# Side chain by side chain: a nanobody against an AsnC/Lrp domain protein

Our target is a protein containing the ligand-binding domain of an AsnC/Lrp transcription regulator, from the bacterial candidate phyla. The site takes in helix residues from G52 to C61 and a strand running alongside, described below once both chains are in view.

Target sequence: MSAFILMKVKPSSADRVLNEAKNIEEIKEVHLVTGIYDIIAVVEVNDLKKLGETVAEKIHCIDGVSSTITCIVVR

Starting nanobody: QVQLAESGGGLVQAGGSLRLSCAASGRTDSLYVQGWFRQAPGKERDFVAGIRVYTGSTYYADSVKGRFTITRDNYKNTLYLQMDSLKPEDTAVYYCKGVEYDGGAGQYNAVWGQGTLVTVSS

A model of the two together, with the target as the first chain:
């Protein structure tokens, strides 16, 4: 299953978050973006449990991540 | 919202031990993950240890593995960090972090405590 993770990060932390997110196995793409969010990551995992773990543990282990929204791909 | 309050920081000699506490209050049922971070003088704030609230699974930074133990009392909504074999390089302000889940929007939010100072003297 695939999901987009929309991230707000501290302004001074964007490069750190981008670089550290690249080390997360479940993240297949990560991009600094314009708009109301700062970073969008594409996550591929086998189930909702693994998705929650990836976001709450791995992504939120990176200092500078203030909030995330999980958008699960449905089509 | 969840509020987090750290306690237990202080001065300790190298090789000694200290236990930090983080009391959670407010909407504590929204906490999905908690952890400890630390910031040494002139350094960035770095991850120390984390725990999944509902399963008890723990994970640690390599620099503290084997010396620090994170635990949580789910009845008291209190997070602990047992720090053993302390070194001068462990001197930092230690922060309690929570990750709240807001199910209505699939949103996770970071919540931080005020920090507690740990000083390890040689």
């Amino acid at each position: 299953m695939s999901a987009f993770i929309l991230m707000k990060v501290k302004p001074s932390s964007a490069d750190r978050v981008l670089n550290e997110a690249k080390n997360i196995e479940e993240i297949k793409e990560v991009h600094l973006v314009t708009g109301i969010y700062d970073i969008i990551a594409v996550v591929e995992v086998n189930d909702l449990k693994k998705l929650g773990e990836t976001v709450a543990e791995k992504i939120h282990c990176i200092d500078g991540v203030s909030s995330t929204i999980t958008c699960i791909v449905v089509r | 919202q969840v509020q987090l309050a750290e306690s237990g920081g202080g001065l300790v000699q190298a090789g000694g031990s200290l236990r930090l506490s983080c009391a959670a209050s407010g909407r504590t049922d929204s906490l999905y993950v908690q952890g400890w971070f630390r910031q040494a003088p002139g350094k960035e704030r770095d991850f120390v240890a984390g725990i999944r609230v509902y399963t008890g699974s723990t994970y640690y930074a390599d620099s503290v593995k084997g010396r620090f133990t994170i635990t949580r009392d789910n009845y008291k909504n209190t997070l602990y960090l047992q720090m053993d074999s302390l070194k001068p390089e462990d001197t930092a302000v230690y922060y309690c972090k929570g990750v709240e889940y807001d199910g209505g929007a699939g949103q996770y939010n970071a919540v931080w405590g005020q920090g507690t100072l740990v000083t390890v003297s040689s």

Numbering is sequential along each chain, with no antibody scheme applied. Every complex here is a model, and every binding outcome is a prediction drawn from those models rather than a measurement.

The target's helix presents V55, A56, H60 and C61 beside the acidic E53 and E57, while its strand offers backbone hydrogen bonds at S66, T68 and T70. The nanobody lays CDR3 along that strand and meets the helix with all three CDRs and part of its framework. Framework charges also pair with target R16 and D63.

Each variant is compared with the incumbent, the best design so far. Swaps always refer to binder residues.

## Y108F

Q: Where does Y108F stand relative to the incumbent in predicted binding?

A: Behind it. In CDR3, Y108 rests against target V55, A56 and H60 and makes a backbone hydrogen bond with T68. Phenylalanine keeps all of this. The missing hydroxyl seems to matter, though the contacts do not show why.

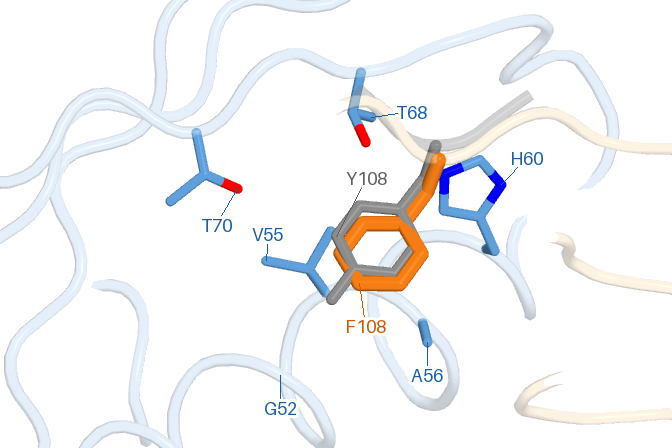
Y108F near target V55, A56, H60 and T68, with the old side chain gray, the new one orange and target residues blue. Here and below, any dashes link polar atoms that lie close in one sampled model; the description keeps to bonds found in a majority of the models.

## G106L + N109T

Q: What does G106L + N109T do to binding?

A: It is predicted to enhance it, and becomes the incumbent. Both positions lie in CDR3. Glycine offers target T70 only a backbone hydrogen bond, and leucine adds side-chain packing. N109 merely grazes target S66 and S67, whereas threonine settles against S67. A closer fit along the strand is a plausible reason, but neither swap can claim the gain alone.

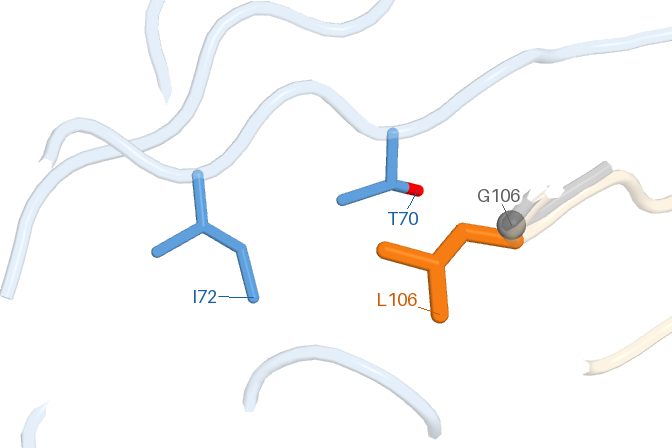
G106L beside target T70 and I72.

## Y59E + L106R

Q: What is the verdict on Y59E + L106R: a help, a hindrance or neither?

A: A large predicted hindrance, with no reliable pose. In the incumbent, Y59 of CDR2 lies against target E57 and C61, and L106 against T70. Both swaps trade a packing side chain for a charged one, and glutamate near E57 could add repulsion. Either may be responsible.

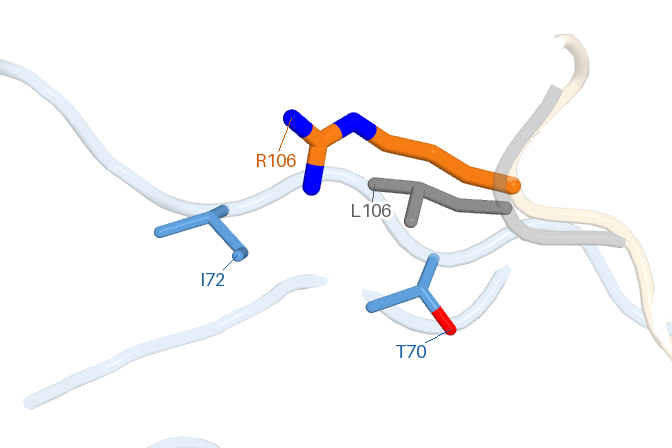
L106R beside target T70 and I72.

## V99Q + Y108L + T109Y

Q: Does V99Q + Y108L + T109Y help or hurt?

A: It hurts predicted binding badly, and the model finds no convincing placement. These CDR3 swaps put a polar group where V99 meets target H60, remove the ring that spans V55, A56 and H60, and add bulk beside S67. We cannot separate their effects.

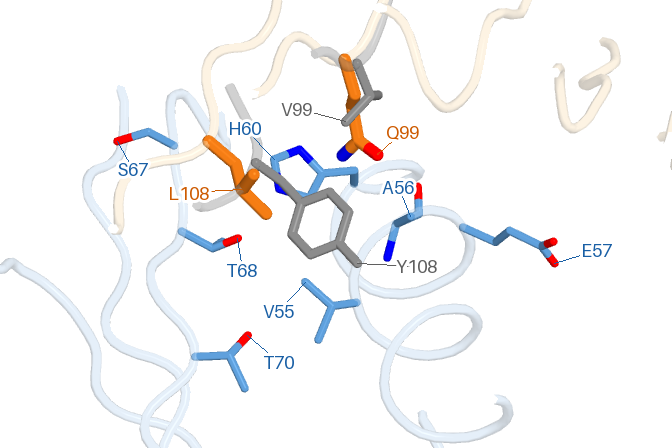
Y108L and V99Q laid onto the earlier design's pose, near target V55, A56, H60 and T68.

## V33Y

Q: How would V33Y change the interaction with the target?

A: It would weaken it greatly, the model predicts. V33, in CDR1, sits against target A56, but with tyrosine there is no trustworthy pose to inspect. A large ring probably lacks room so close to the helix.

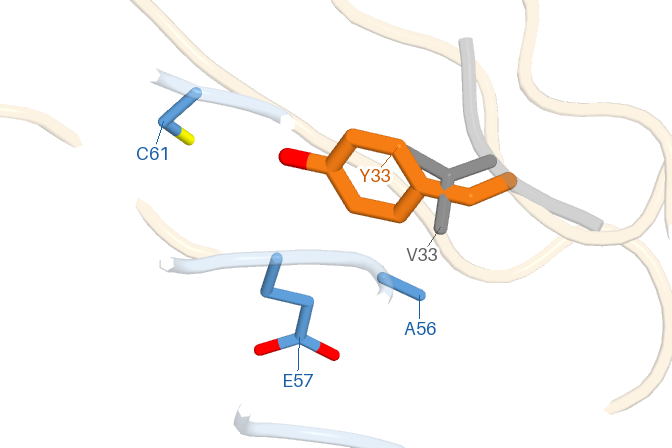
V33Y near target A56, E57 and C61.

## T109L

Q: By our best estimate, does T109L strengthen, weaken or preserve binding?

A: Weakens, by this estimate. Leucine touches target S67 just as threonine does, so no lost contact explains it. Threonine is small, polar and branched near the backbone, which may better suit an extended chain facing a serine.

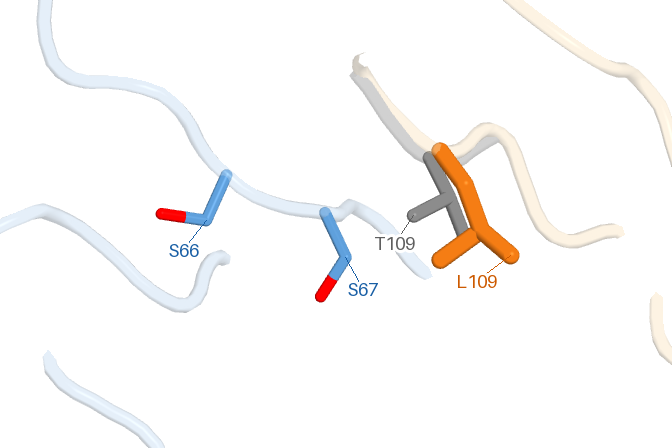
T109L beside target S66 and S67.

## V33T

Q: Where does V33T stand against the incumbent?

A: Far ahead in predicted binding, so it takes over. Threonine has nearly valine's shape, with a hydroxyl replacing a methyl. It only brushes target A56 and E57, where valine rested on A56. Binder R52 also loses its hold on E53 and its packing against E57, keeping the E57 salt bridge. These losses do not explain the gain, although a small polar group may be more comfortable beside the acidic helix.

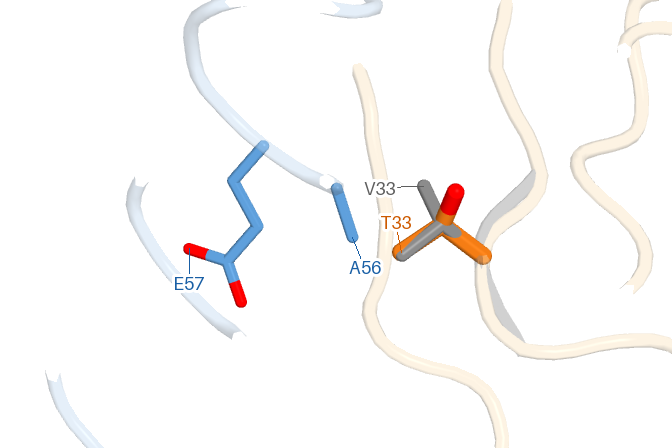
V33T near target A56 and E57.

## Y54S

Q: What does Y54S do to binding?

A: It enhances predicted binding and is carried forward. Neither tyrosine nor serine at this CDR2 position makes lasting contact with the target. The effect may be indirect, perhaps through the shape of the loop.

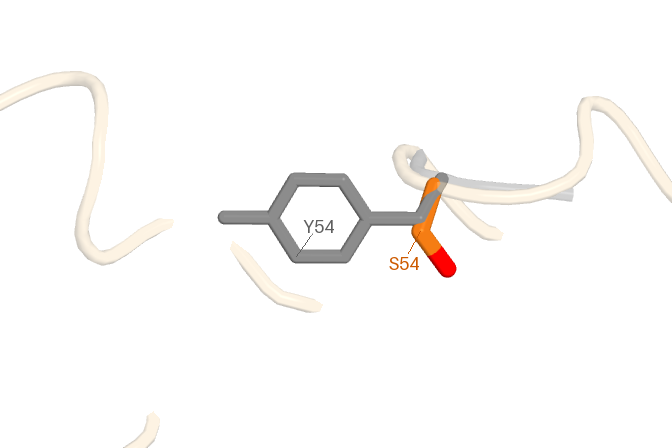
Y54S, with no target residue close enough to be drawn.

## T55S

Q: Is T55S a help, a hindrance or neither?

A: Neither, really: predicted binding is about the same, and the incumbent stays. The swap removes a methyl from a CDR2 residue that has no steady target contact before or after.

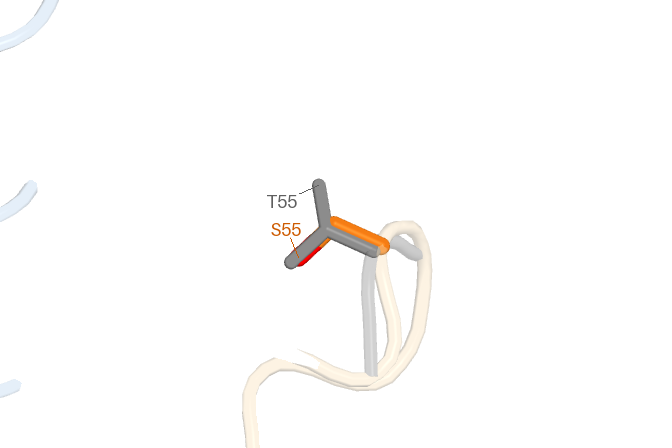
T55S, with no target residue near enough to appear.

## V99F + Q107A + A110P

Q: Does V99F + Q107A + A110P help or hurt?

A: It hurts severely in the prediction, leaving no dependable pose. Phenylalanine adds bulk where V99 meets target H60, and alanine removes most of the side chain lying on I69. Proline lacks a backbone NH, so it could disrupt the pairing of A110 with target S66. Any of these CDR3 changes might contribute.

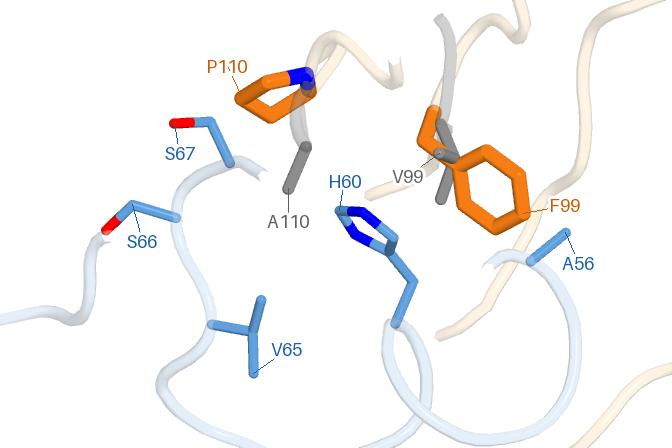
A110P and V99F near target A56, H60, V65 and S66.

## R52N + L106V

Q: How would R52N + L106V change the interaction?

A: It is expected to weaken it. In CDR2, the salt bridge from R52 to target E57 becomes a hydrogen bond from neutral asparagine. Valine keeps both the backbone bond and the packing at target T70, and binder T33 now rests on A56. The lost charge pair is the likelier cause, though it is not tested alone.

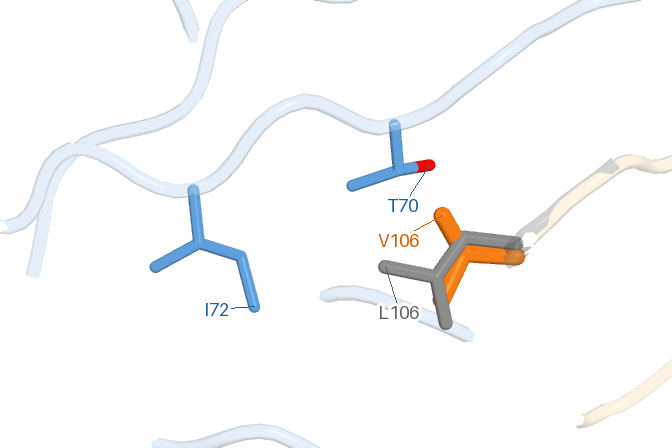
L106V beside target T70 and I72.

## Y32F + Y59L + T109W

Q: Does Y32F + Y59L + T109W strengthen, weaken or preserve binding?

A: Weakens it sharply, by this estimate. Phenylalanine in CDR1 retains Y32's contact with target A56, tryptophan still meets S67, and binder L106 additionally reaches I72. Leucine at 59, however, loses the tyrosine's contacts with E57 and C61. That is the visible loss, but the bulky tryptophan may also carry a cost.

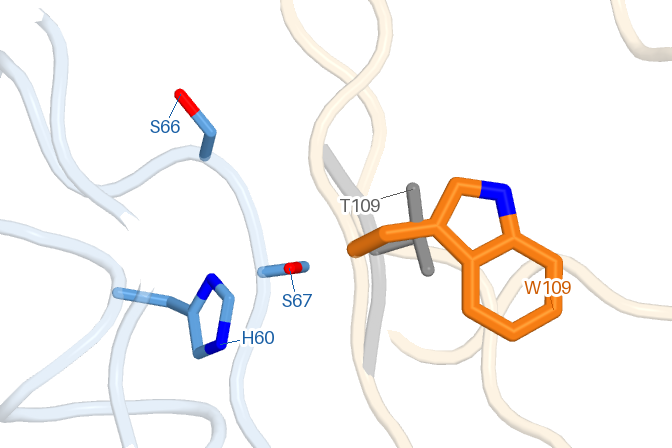
T109W near target H60, S66 and S67.

## Y32L + K97M + T109S

Q: Where does Y32L + K97M + T109S stand in predicted binding?

A: Far behind the incumbent. Leucine at 32 lets go of target A56. K97, in CDR3, donates a hydrogen bond to the backbone of target H60, which methionine's side chain cannot do. Serine at 109 only skims H60, S66 and S67, and binder A110 stops packing against S66. New contacts from T33 to A56 and from L106 to I72 apparently cannot compensate.

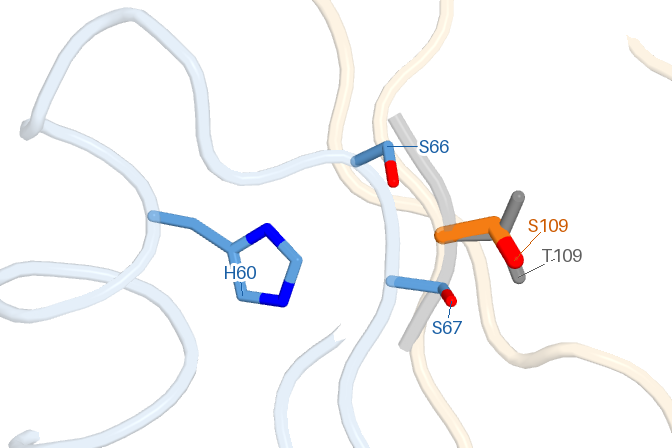
T109S near target H60, S66 and S67.

## L106M + Y108R + T109S

Q: What does L106M + Y108R + T109S do to binding?

A: It is predicted to impair it greatly. Methionine preserves the contacts with target T70. Arginine keeps H60 and the T68 backbone bond but gives up V55 and A56, nonpolar residues that presumably suit a ring better. Serine again loosens the fit at S67. Binder Y32 gains a hydrogen bond to the backbone of target G52, and T33 meets A56, without rescuing the variant.

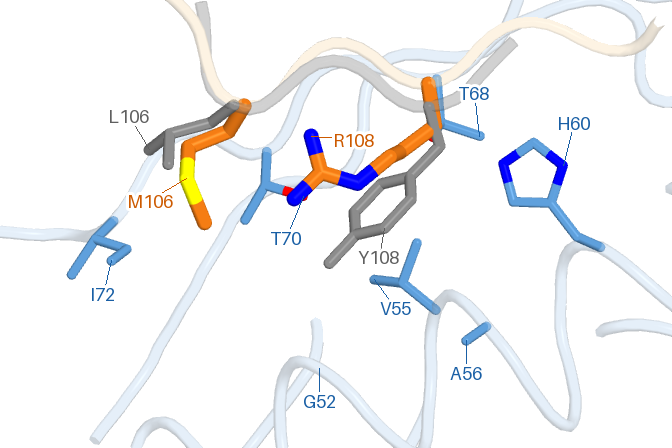
Y108R and L106M near target V55, A56, H60, T68 and T70.

## Q107E

Q: What is the verdict on Q107E?

A: Neither help nor hindrance in the prediction, so we keep glutamine. Both side chains lie against target I69. Their shapes are similar, which suggests that this contact tolerates the added charge.

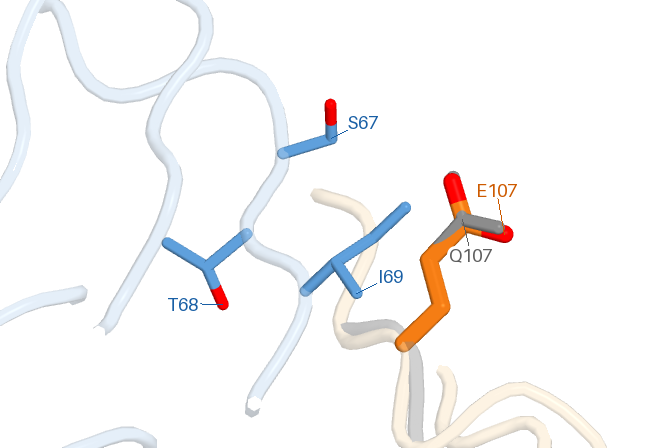
Q107E beside target S67, T68 and I69.

## Y59S + T109L

Q: Does Y59S + T109L help or hurt?

A: It hurts predicted binding a great deal. Serine loses Y59's contacts with target E57 and C61, while leucine still touches S67. T109L alone gave a milder setback on an earlier incumbent, so losing the ring probably adds to the damage.

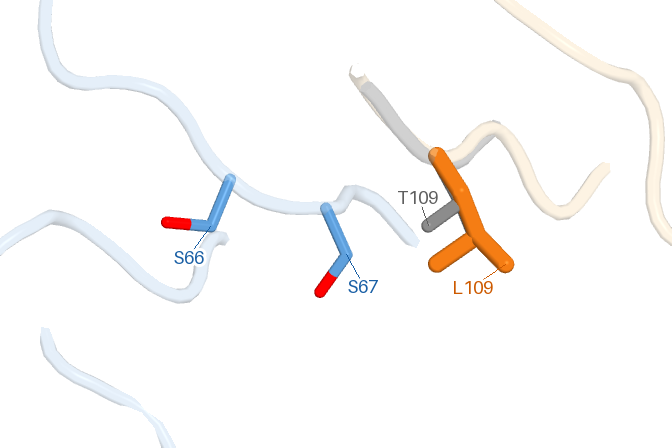
T109L next to target S66 and S67.

## T33V + T109N

Q: How would T33V + T109N change the interaction?

A: It would weaken it, according to the model. Both swaps restore starting residues. Valine returns to target A56, and asparagine trades packing on S67 for a glancing touch of S66 and S67. This agrees with the earlier preference for T33, but says little about position 109 alone.

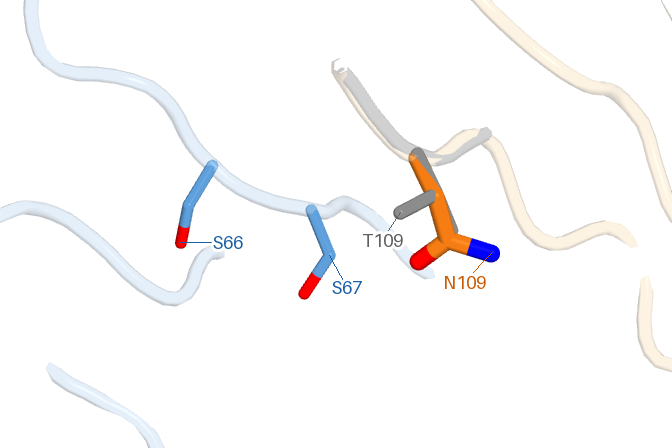
T109N beside target S66 and S67.

## V99L + G103A + G104A

Q: Does V99L + G103A + G104A strengthen, weaken or preserve binding?

A: Strengthens, by this estimate, making it the new incumbent. Leucine keeps valine's contact with target H60 and extends to A56, although binder A110 no longer packs against S66. Positions 103 and 104 have no steady target contact either way, but alanines may stiffen CDR3. Better packing, a firmer loop or both could be at work.

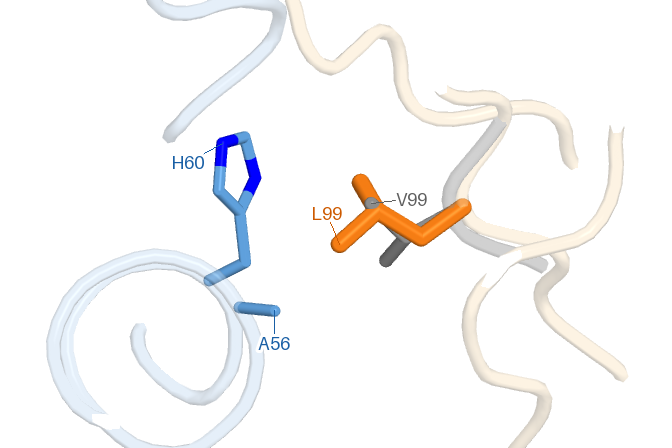
V99L beside target A56 and H60.

## Y32K + R52Q + L106I

Q: Where does Y32K + R52Q + L106I stand relative to the incumbent?

A: Behind it in predicted binding. Lysine loses Y32's contact with target A56, and glutamine makes only faint contact with E57 in place of the salt bridge. Isoleucine keeps leucine's contacts with T70, so suspicion falls mainly on the two losses at the helix.

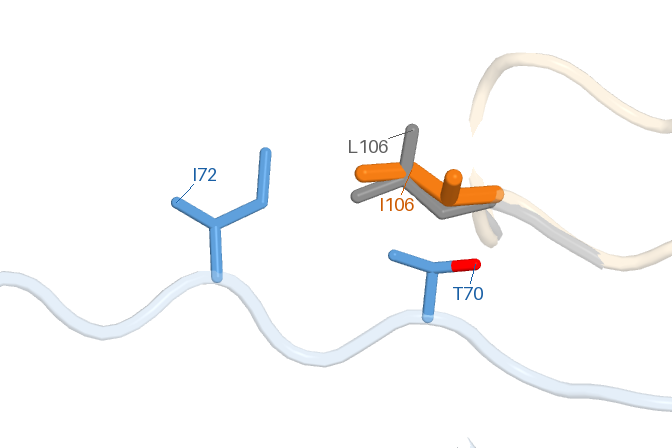
L106I beside target T70 and I72.

## What this target wants

The best design carries V33T + Y54S + V99L + G103A + G104A + G106L + N109T. Its predicted binding is far better than that of the start, and its interface is modelled with confidence.

Final nanobody: QVQLAESGGGLVQAGGSLRLSCAASGRTDSLYTQGWFRQAPGKERDFVAGIRVSTGSTYYADSVKGRFTITRDNYKNTLYLQMDSLKPEDTAVYYCKGLEYDAAALQYTAVWGQGTLVTVSS

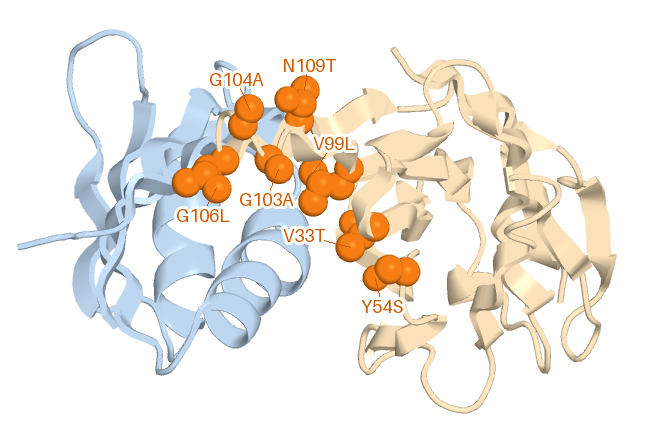
The whole final complex, with the target pale blue, the binder pale orange and side chains that differ from the start as orange spheres.

Along the target's strand, the predictions favor a CDR3 that pairs through its backbone: binder 106 with T70, 108 with T68 and 110 with S66. The best design adds leucine at 106 for packing. Position 107 accepts glutamine or glutamate against I69, and 109 prefers threonine to leucine.

On the helix, they favor tyrosine at binder 108 over V55, A56 and H60, where even phenylalanine falls short. Evidence from combined swaps also supports Y32 on A56, Y59 on E57 and C61, a positive R52 facing E57, K97 bonded to the H60 backbone, and a medium-sized nonpolar leucine at 99. Small polar residues are favored at 33 and 54, for reasons the contacts leave open.

The framework contributes F37 and F47 against target C61, salt bridges from E44 and D46 to R16, and another from R45 to D63, though R45 also sits near the like-charged K10. None of these positions is varied here, so their preferences remain unknown.

The predictions argue against a bulky ring at 33, large side chains at 109, proline in the strand-pairing stretch, and giving up the tyrosines or the salt bridge that hold the helix.